# Fitting a helical minibinder to a winged helix-turn-helix regulator

A long hydrophobic surface interrupted by charged side chains poses an awkward chemical problem: a binder has to cover the greasy parts without stranding the charges away from water. That was the task at this site on a winged helix-turn-helix transcriptional regulator from Bacteroidota.

Target sequence: MTNKRDVFRAISDPTRREIINLLFRQPLNLNAISGNFKVSRPAISKHIKILSECGLVVIRQQGRERHCEARLNELNKVSKWVEQYRSFWTNKMDALEQHLSRPNKISKHKPKKIKYERQSHRNRKSI

Starting minibinder, 92 residues: SDEFYKLAEEFDKDMDRLKELLYMLLNALDKGDKKRAQEIKKEAEKVIQILYKKLEKLKNMAKTPLEKYFYSQAKSKKPFIDRFMKLLNMMN

The two are predicted to dock like this:
Amino acid sequence: MTNKRDVFRAISDPTRREIINLLFRQPLNLNAISGNFKVSRPAISKHIKILSECGLVVIRQQGRERHCEARLNELNKVSKWVEQYRSFWTNKMDALEQHLSRPNKISKHKPKKIKYERQSHRNRKSI
Amino acid sequence: SDEFYKLAEEFDKDMDRLKELLYMLLNALDKGDKKRAQEIKKEAEKVIQILYKKLEKLKNMAKTPLEKYFYSQAKSKKPFIDRFMKLLNMMN
């Protein structure tokens, strides 16, 4: 399973980003892709391999040619990625909610109030 | 643009930080460390505000199909952010 670091690494290259946007419009074979860029055919093939390995591009055999298409409209990789992380973090959020919803038993005597100055945090500027 | 993808990656890293803070908050609450829990709450609120600001900026910057795809992925994290903010507001 490709992780999200692989995706960000794959799209860090401007040429790979342009290849994906080109393929979003229509599937293309390697020759057609190469014709849109001023890089060698081997360089385009390398870019396509990188994009395919992280699941952003699918290569399909159509007769004697291989066609590339962007997988942006399919939730294949992203849906699985979201499902894996959603279950784990949903469980952690449920645990927080359960903790905050536990009733506290308090004796009939109220705890004494603690006098202190309110701390102000509005003096800070943060990122 | 390069700026969009850098911001998208920063958003993703801030999401990782928020998840770390959720884990830290649970640990502090399990230990009954109320002072630590309040410190973590304040930091999580700060990260949440940063995430909201970055999400809006990504929305406004997204032009190409790939950029719109990344914005869609970032937007899909909003329910998690919203829920955490709601639960933080339940803390005294």

All structures and changes in binding described here were predicted by computation, and none was measured.

The binder lay along the target with its first and third helices. One end met the target's N-terminal region, from Lys4 to Phe24, and the other followed a helical stretch from target Trp89 to Leu100. A script chose the replacements and applied each set to the working design, meaning the best so far, against which the result was judged.

## The two ends of the interface

With Leu26Asp, Leu29Pro and Thr64Asn, predicted affinity was essentially unchanged. Binder Leu26 had rested against target Lys92, Ala95 and Leu96, whereas aspartate formed a salt bridge with Lys92. The proline gave up target His99, and the asparagine settled closer to target Asn21. Gains and losses may have cancelled, and the starting design was kept.

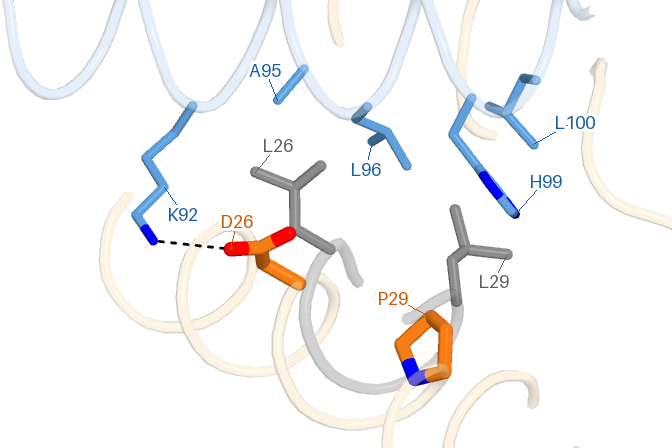
Leu26Asp and Leu29Pro near target Lys92, Leu96 and His99, with old side chains in gray, new ones in orange and target residues in blue. These views use one predicted model apiece and draw its polar contacts as dashes; the text goes by what most predictions agree on, which may be fewer bonds.

Asp2His, Leu29Ile and Phe70Arg were computed to be strongly unfavorable. The variant could not be placed reliably, so its contacts are unknown. Binder Asp2 had paired with target Arg17, and binder Phe70 had covered target Val7, Phe8 and Ile11. Removing the acid and putting a charge at that hydrophobic patch are likelier causes than exchanging leucine for its isomer.

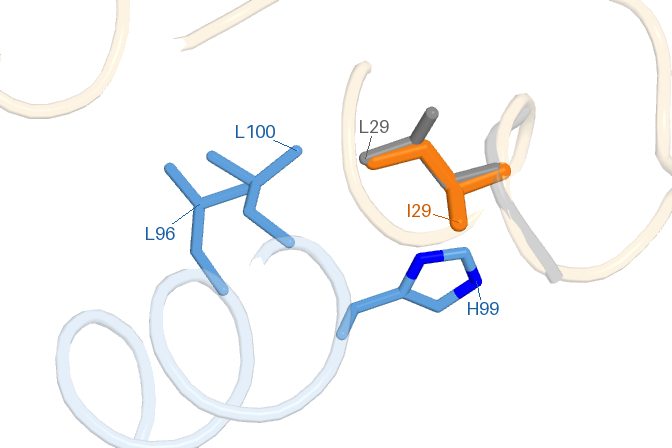
Leu29Ile beside target Leu96, His99 and Leu100, with the variant superimposed on the earlier pose.

The modelled interaction got weaker with Asp12Asn, Lys42Phe and Leu66Phe. Target Lys4 lost its salt bridges to binder Asp12 and Asp16, a plausible cost of neutralizing position 12. At binder position 66, phenylalanine kept target Ile20 and exchanged Arg17 for Ile11 and Leu72. Binder residue 42 made no lasting contact in either form.

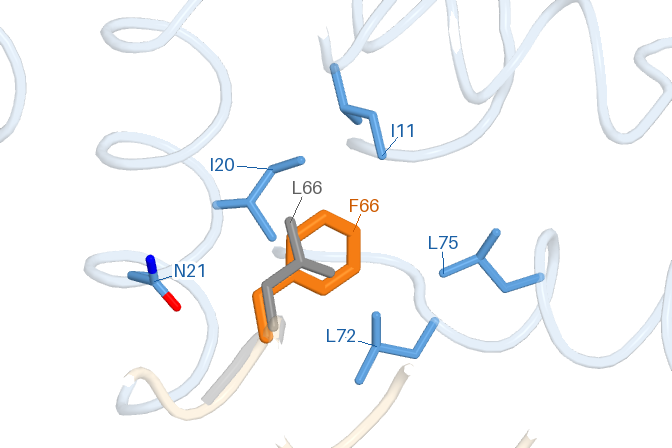
Leu66Phe among target Ile11, Ile20, Asn21 and Leu72, with the old binder superimposed on the new pose.

## The middle of the site and the helix bearing target Trp89

Predicted affinity rose with Tyr23Leu, Tyr69Trp and Phe80Tyr, and all three entered the working design. Binder Trp69 retained the tyrosine's contact with target Leu72, extended to Phe24 and hydrogen-bonded to Asn76. Binder Tyr80 spread over target Tyr85, Arg86, Trp89 and Met93, where phenylalanine had met only Met93. Binder Leu23 added target Phe88, while binder Met15 and Leu18 closed onto target Trp89. Fuller coverage of these aromatic residues probably helped, though no single replacement can take the credit.

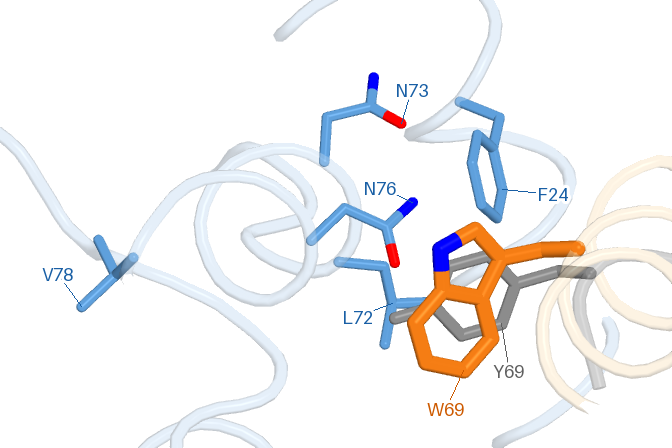
Tyr69Trp with target Phe24, Leu72 and Asn76.

The design carrying Leu26Arg, Leu29Lys and Arg83Gln was predicted to bind much more weakly. Binder Gln83 stayed against target Met93 but lacked the arginine's salt bridges to Asp94 and Glu97. The new arginine and lysine only grazed the stretch that the leucines had covered. Since aspartate had been tolerated at binder position 26, positive charge near target Lys92 may have added to the cost.

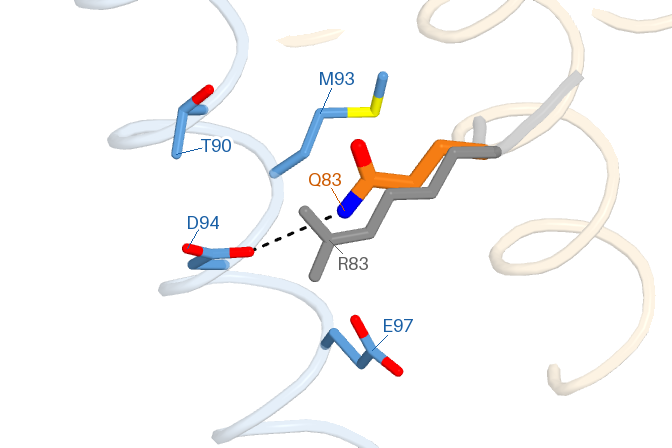
Arg83Gln opposite target Met93, Asp94 and Glu97.

Glu9Gln, Leu22Gln and Leu26Met lowered predicted affinity. Binder Gln22 hydrogen-bonded to the backbone of target Lys92 but left Leu96, and binder Met15 and Leu18 came away from target Trp89. The methionine traded target Lys92 for His99, and binder Gln9 remained on target Phe8. One new hydrogen bond perhaps could not pay for an amide in such greasy surroundings.

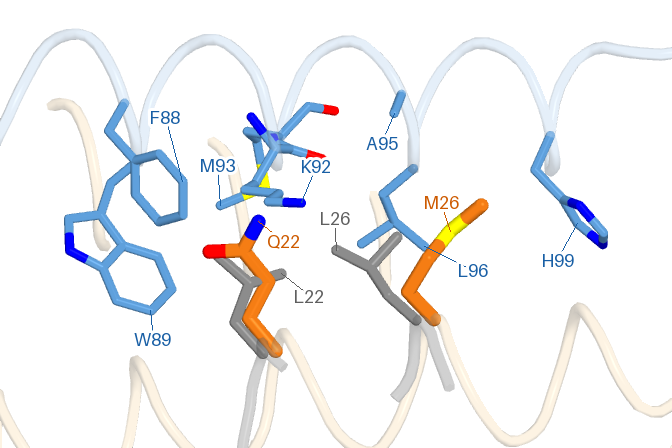
Leu22Gln and Leu26Met along target Trp89, Lys92, Met93, Leu96 and His99.

## The patch around target Arg17 and Asn21

Predicted affinity fell sharply with Tyr5Asp, Leu18Val and Thr64Gln. Binder Tyr5 had lain across target Ile11 and Arg17, and aspartate gained a salt bridge to Arg17 while abandoning Ile11. The valine still reached target Trp89 and the glutamine leaned on target Asn21, but binder Leu66 lost its backbone hydrogen bond to that asparagine. The ion pair apparently did not make up for the ring and the disturbance nearby.

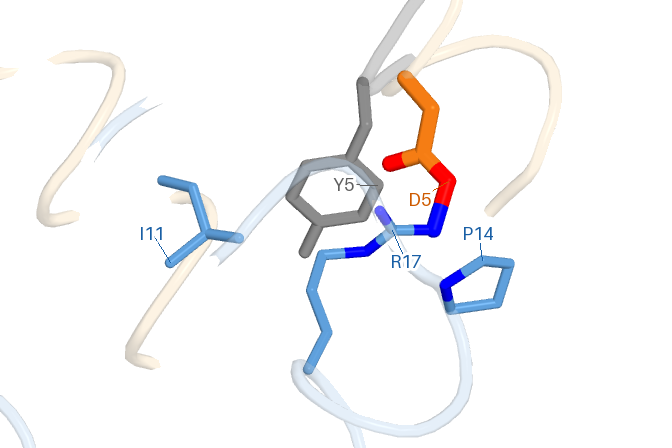
Tyr5Asp next to target Ile11, Pro14 and Arg17.

Ser1Leu, Glu9Arg and Pro65Glu together were computed to be unfavorable. The leucine found target Ser12, the arginine stayed on Phe8, and the glutamate remained by Phe24 with a backbone hydrogen bond to Asn21. Binder Leu66 slipped off target Phe24, but the contacts otherwise explain little.

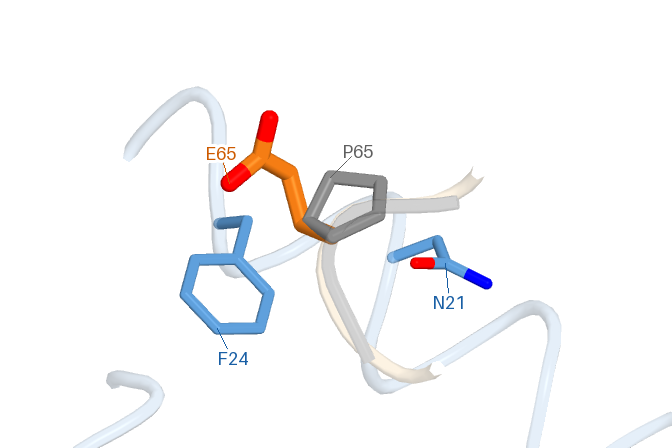
Pro65Glu beside target Asn21 and Phe24.

## The hydrophobic faces of the binder helices

Leu18Lys, Leu26Lys and Asn92Glu made the modelled interaction far weaker. Unlike the leucine, binder Lys18 did not hold target Trp89, and binder Met15, Lys19 and Leu23 lost contacts with target Trp89 or Phe88. Binder Lys26 kept target Ala95 and Leu96 but left the like-charged Lys92. Binder residue 92 stayed out of the interface, which points to the lysines as the probable cause.

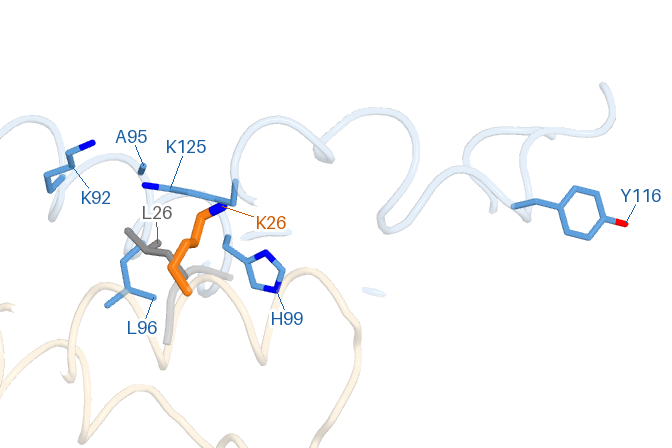
Leu26Lys near target Lys92, Ala95, Leu96 and His99.

A large fall in predicted affinity followed Phe70Tyr, Phe84Asn and Leu87Ala. Binder Phe84 and Leu87 had each spanned target Met93 and Leu96, but asparagine reached only Met93 and alanine only Leu96. Binder Tyr70 kept target Phe8 and lost Val7 and Ile11. Stripping so much hydrophobic surface from the third helix was probably expensive.

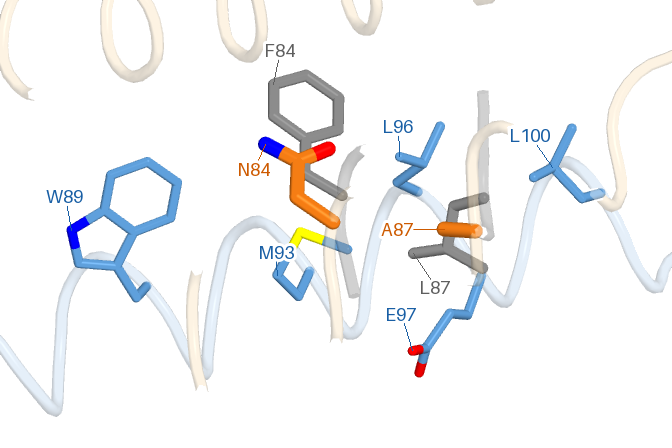
Leu87Ala and Phe84Asn facing target Met93, Leu96 and Glu97.

Lys19Arg, Leu23Ile and Leu29Ile left the modelled interaction about as strong as before and were not adopted. Each preserved the chemistry of its position: the arginine still lay on target Phe88 and Trp89, and the isoleucines on Phe88 and His99. Binder residue 23 lost target Lys92 and binder Leu22 lost target Leu96, without evident net cost.

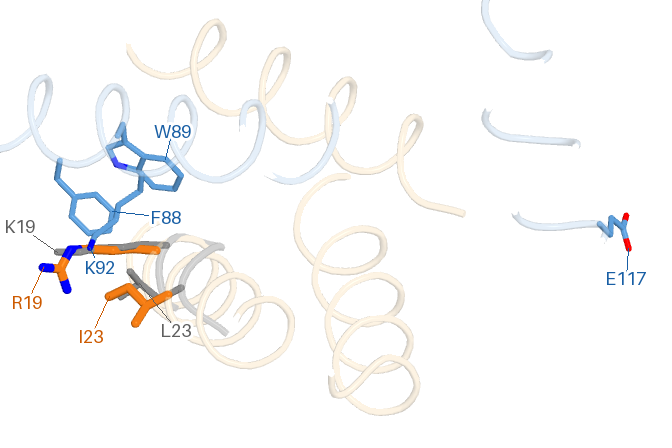
Lys19Arg and Leu23Ile over target Phe88, Trp89 and Lys92.

## The surroundings of binder Trp69 and Tyr80

With Lys19Ala, Phe70Leu and Gln73Ile the binder was predicted to bind more tightly, and this became the working design. Alanine was enough to maintain contact with target Phe88 and Trp89. Binder Leu70 retained only target Ile11, and the isoleucine gave up the glutamine's hydrogen bond to target Asn76. The gain in contact appeared at the unchanged binder Trp69, which now reached target Leu56 and Leu75 and hydrogen-bonded to the backbone of Leu72. Its altered neighbors may have let the indole seat better, although the replacements were not tested separately.

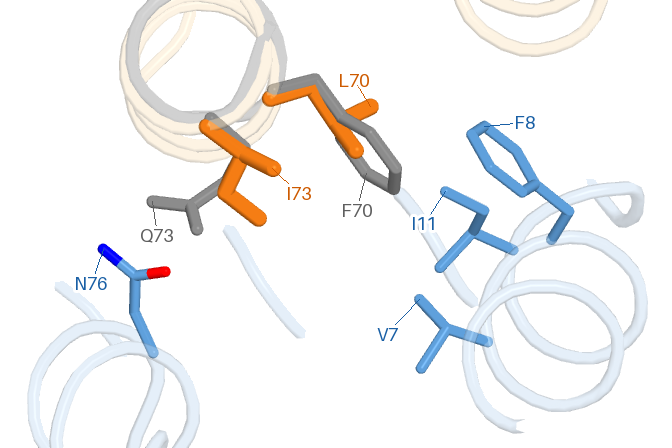
Phe70Leu and Gln73Ile with target Val7, Phe8, Ile11 and Asn76.

Glu9Met, Trp69Leu and Tyr80Gln were computed to be highly unfavorable. Binder Leu69 touched target Leu72 and Asn76 but missed Leu56 and Leu75, and its side chain could not donate a hydrogen bond. Of the tyrosine's broad footprint, glutamine kept only target Trp89. With the methionine still on target Phe8, the loss of the large rings is the natural explanation.

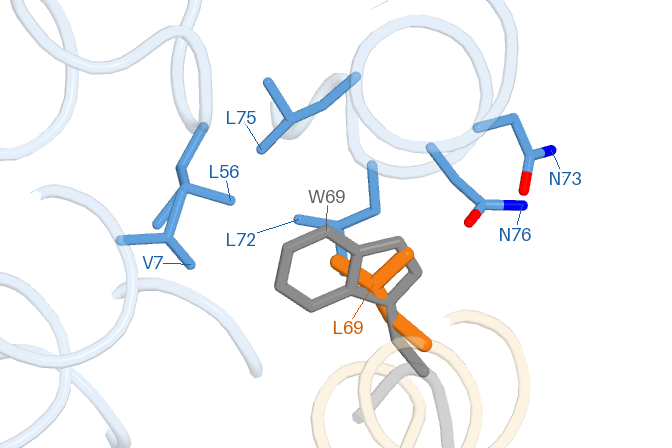
Trp69Leu among target Leu56, Leu72, Leu75 and Asn76.

Predicted affinity dropped with Ala19Leu, Pro65Gly and Tyr80Phe. Without its hydroxyl, binder residue 80 no longer reached target Tyr85. Glycine only skimmed target Asn21 and Phe24, where proline had sat, and may also have loosened the start of the third helix. The leucine met the same target residues as the alanine.

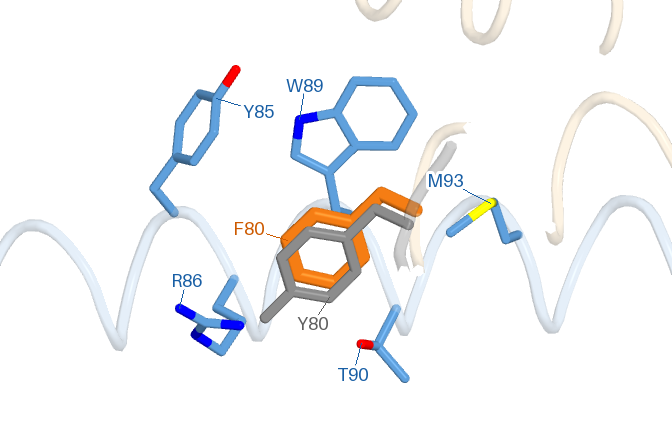
Tyr80Phe against target Tyr85, Arg86, Trp89 and Met93.

## The basic rim at target Lys4 and Arg17

The modelled interaction became much weaker with Asp2Ser, Tyr5Arg and Leu22Met. Serine lost the salt bridge to target Arg17, and binder Arg5 left the tyrosine's place on target Ile11 and Arg17 to lie near target Arg9, where repulsion is likely. The methionine traded target Leu96 for Phe88 and Met93. The whole binder shifted, and its Asp12 parted from target Lys4.

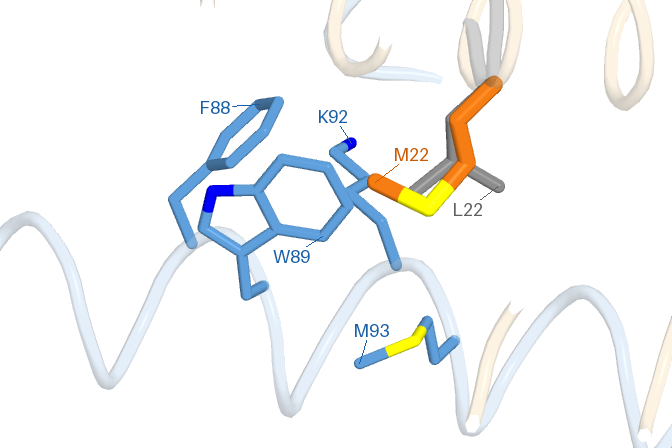
Leu22Met with target Phe88, Trp89, Lys92 and Met93, the old binder being overlaid on the new pose.

Asp2Trp, Asp12Glu and Pro65Gln gave a design predicted to bind more weakly. Tryptophan merely brushed target Arg17, and glutamine kept Phe24 but not Asn21. Binder Glu12 lost the salt bridge to target Lys4 despite retaining its charge, suggesting that side-chain length matters there.

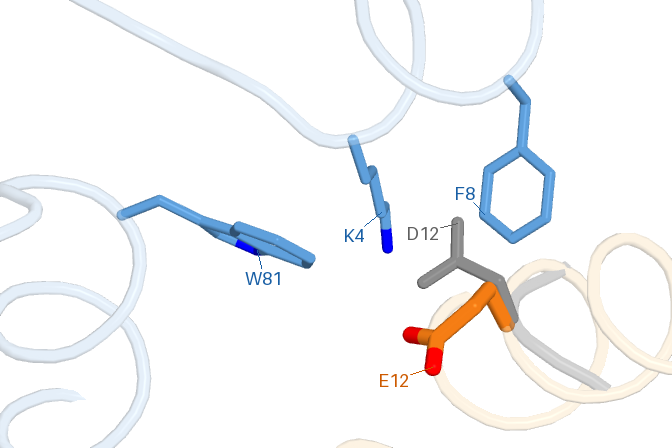
Asp12Glu near target Lys4, Phe8 and Trp81.

For Asp12Ala, Leu22Met and Tyr80Trp, the computed effect was unfavorable. Alanine could not pair with target Lys4, and methionine again left Leu96. Binder Trp80 met target Trp89 and Thr90 but lost Tyr85, Arg86 and Met93, so the bigger ring did not reproduce the tyrosine's fit. New contacts from binder Ile73 to target Phe8 and Trp81 seemingly failed to compensate.

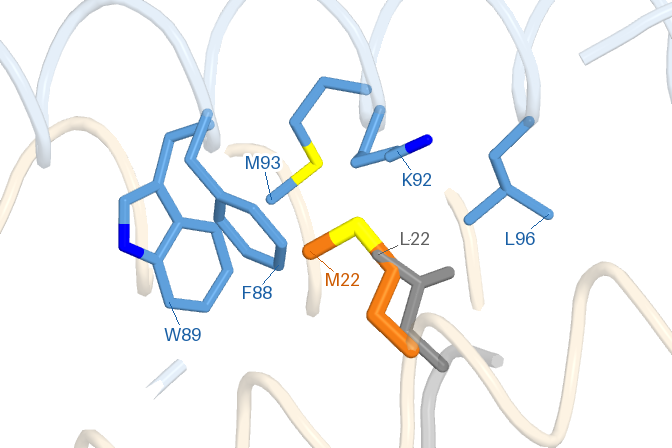
Leu22Met beside target Trp89, Lys92, Met93 and Leu96.

## The stretch from target Met93 to Leu100

Predicted affinity held roughly steady with Leu23Glu, Asp30Pro and Leu87Val, and the working design was retained. The glutamate stayed against target Phe88 and formed a salt bridge with Lys92. Proline exchanged a hydrogen bond to target His99 for nonpolar contact. Binder Val87 still reached target Met93, Leu96 and Glu97, which may explain why a smaller hydrophobic residue was tolerated.

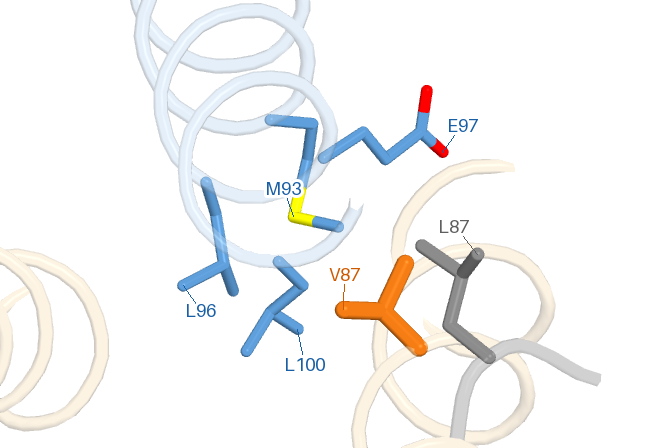
Leu87Val opposite target Met93, Leu96, Glu97 and Leu100.

Leu66Met, Leu87Thr and Met91Gln weakened the modelled interaction. Like phenylalanine before it, binder Met66 exchanged target Arg17 for Leu72. Threonine, close to valine in shape but polar, lost target Glu97, and glutamine put an amide against target Leu100. Either the added polarity or the change at binder position 66 could have been responsible.

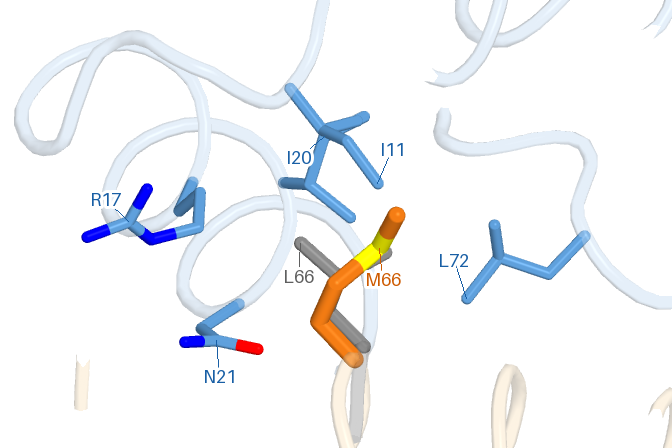
Leu66Met among target Ile11, Arg17, Ile20, Asn21 and Leu72.

## The interface as a whole

The best design carried Tyr23Leu, Tyr69Trp and Phe80Tyr together with Lys19Ala, Phe70Leu and Gln73Ile. It was predicted to bind far more tightly than the starting design, and its interface was modelled with confidence.

Final sequence: SDEFYKLAEEFDKDMDRLAELLLMLLNALDKGDKKRAQEIKKEAEKVIQILYKKLEKLKNMAKTPLEKWLYSIAKSKKPYIDRFMKLLNMMN

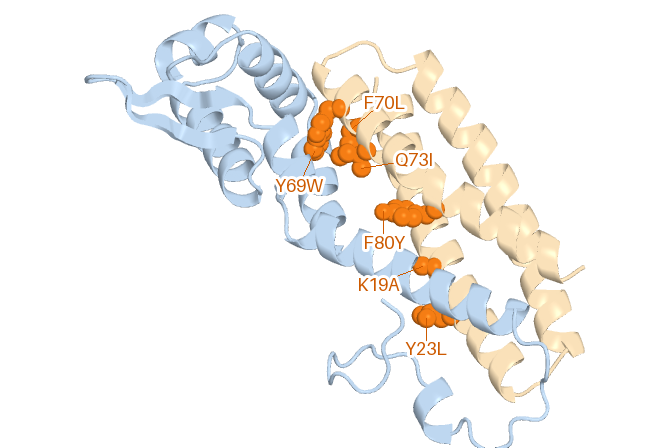
The final complex, with the target in pale blue, the binder in pale orange and side chains that differ from the start as orange spheres.

Because replacements came in groups, the preferences of individual positions remain inferences. In the middle of the site, the predictions favored aromatic binder residues with a polar group: Trp69 against target Leu56, Leu72 and Leu75, with aliphatic neighbors at binder positions 70 and 73, and Tyr80 across target Tyr85, Arg86, Trp89 and Met93. Along target Trp89 to Leu100, they favored hydrophobic side chains at binder positions 18, 22, 84 and 87. At the other end, they favored binder Tyr5, Pro65 and Leu66, with binder Asp2 and Asp12 paired to target Arg17 and Lys4. Binder Arg83 supplied the matching charge for target Asp94 and Glu97.

Binder positions 19, 23, 29 and 30 appeared more permissive. Designs fared worse in the predictions when they put positive charge at binder positions 5, 18, 26 or 70, made the hydrophobic contacts polar, shrank the central rings or gave up the salt bridges at the rim.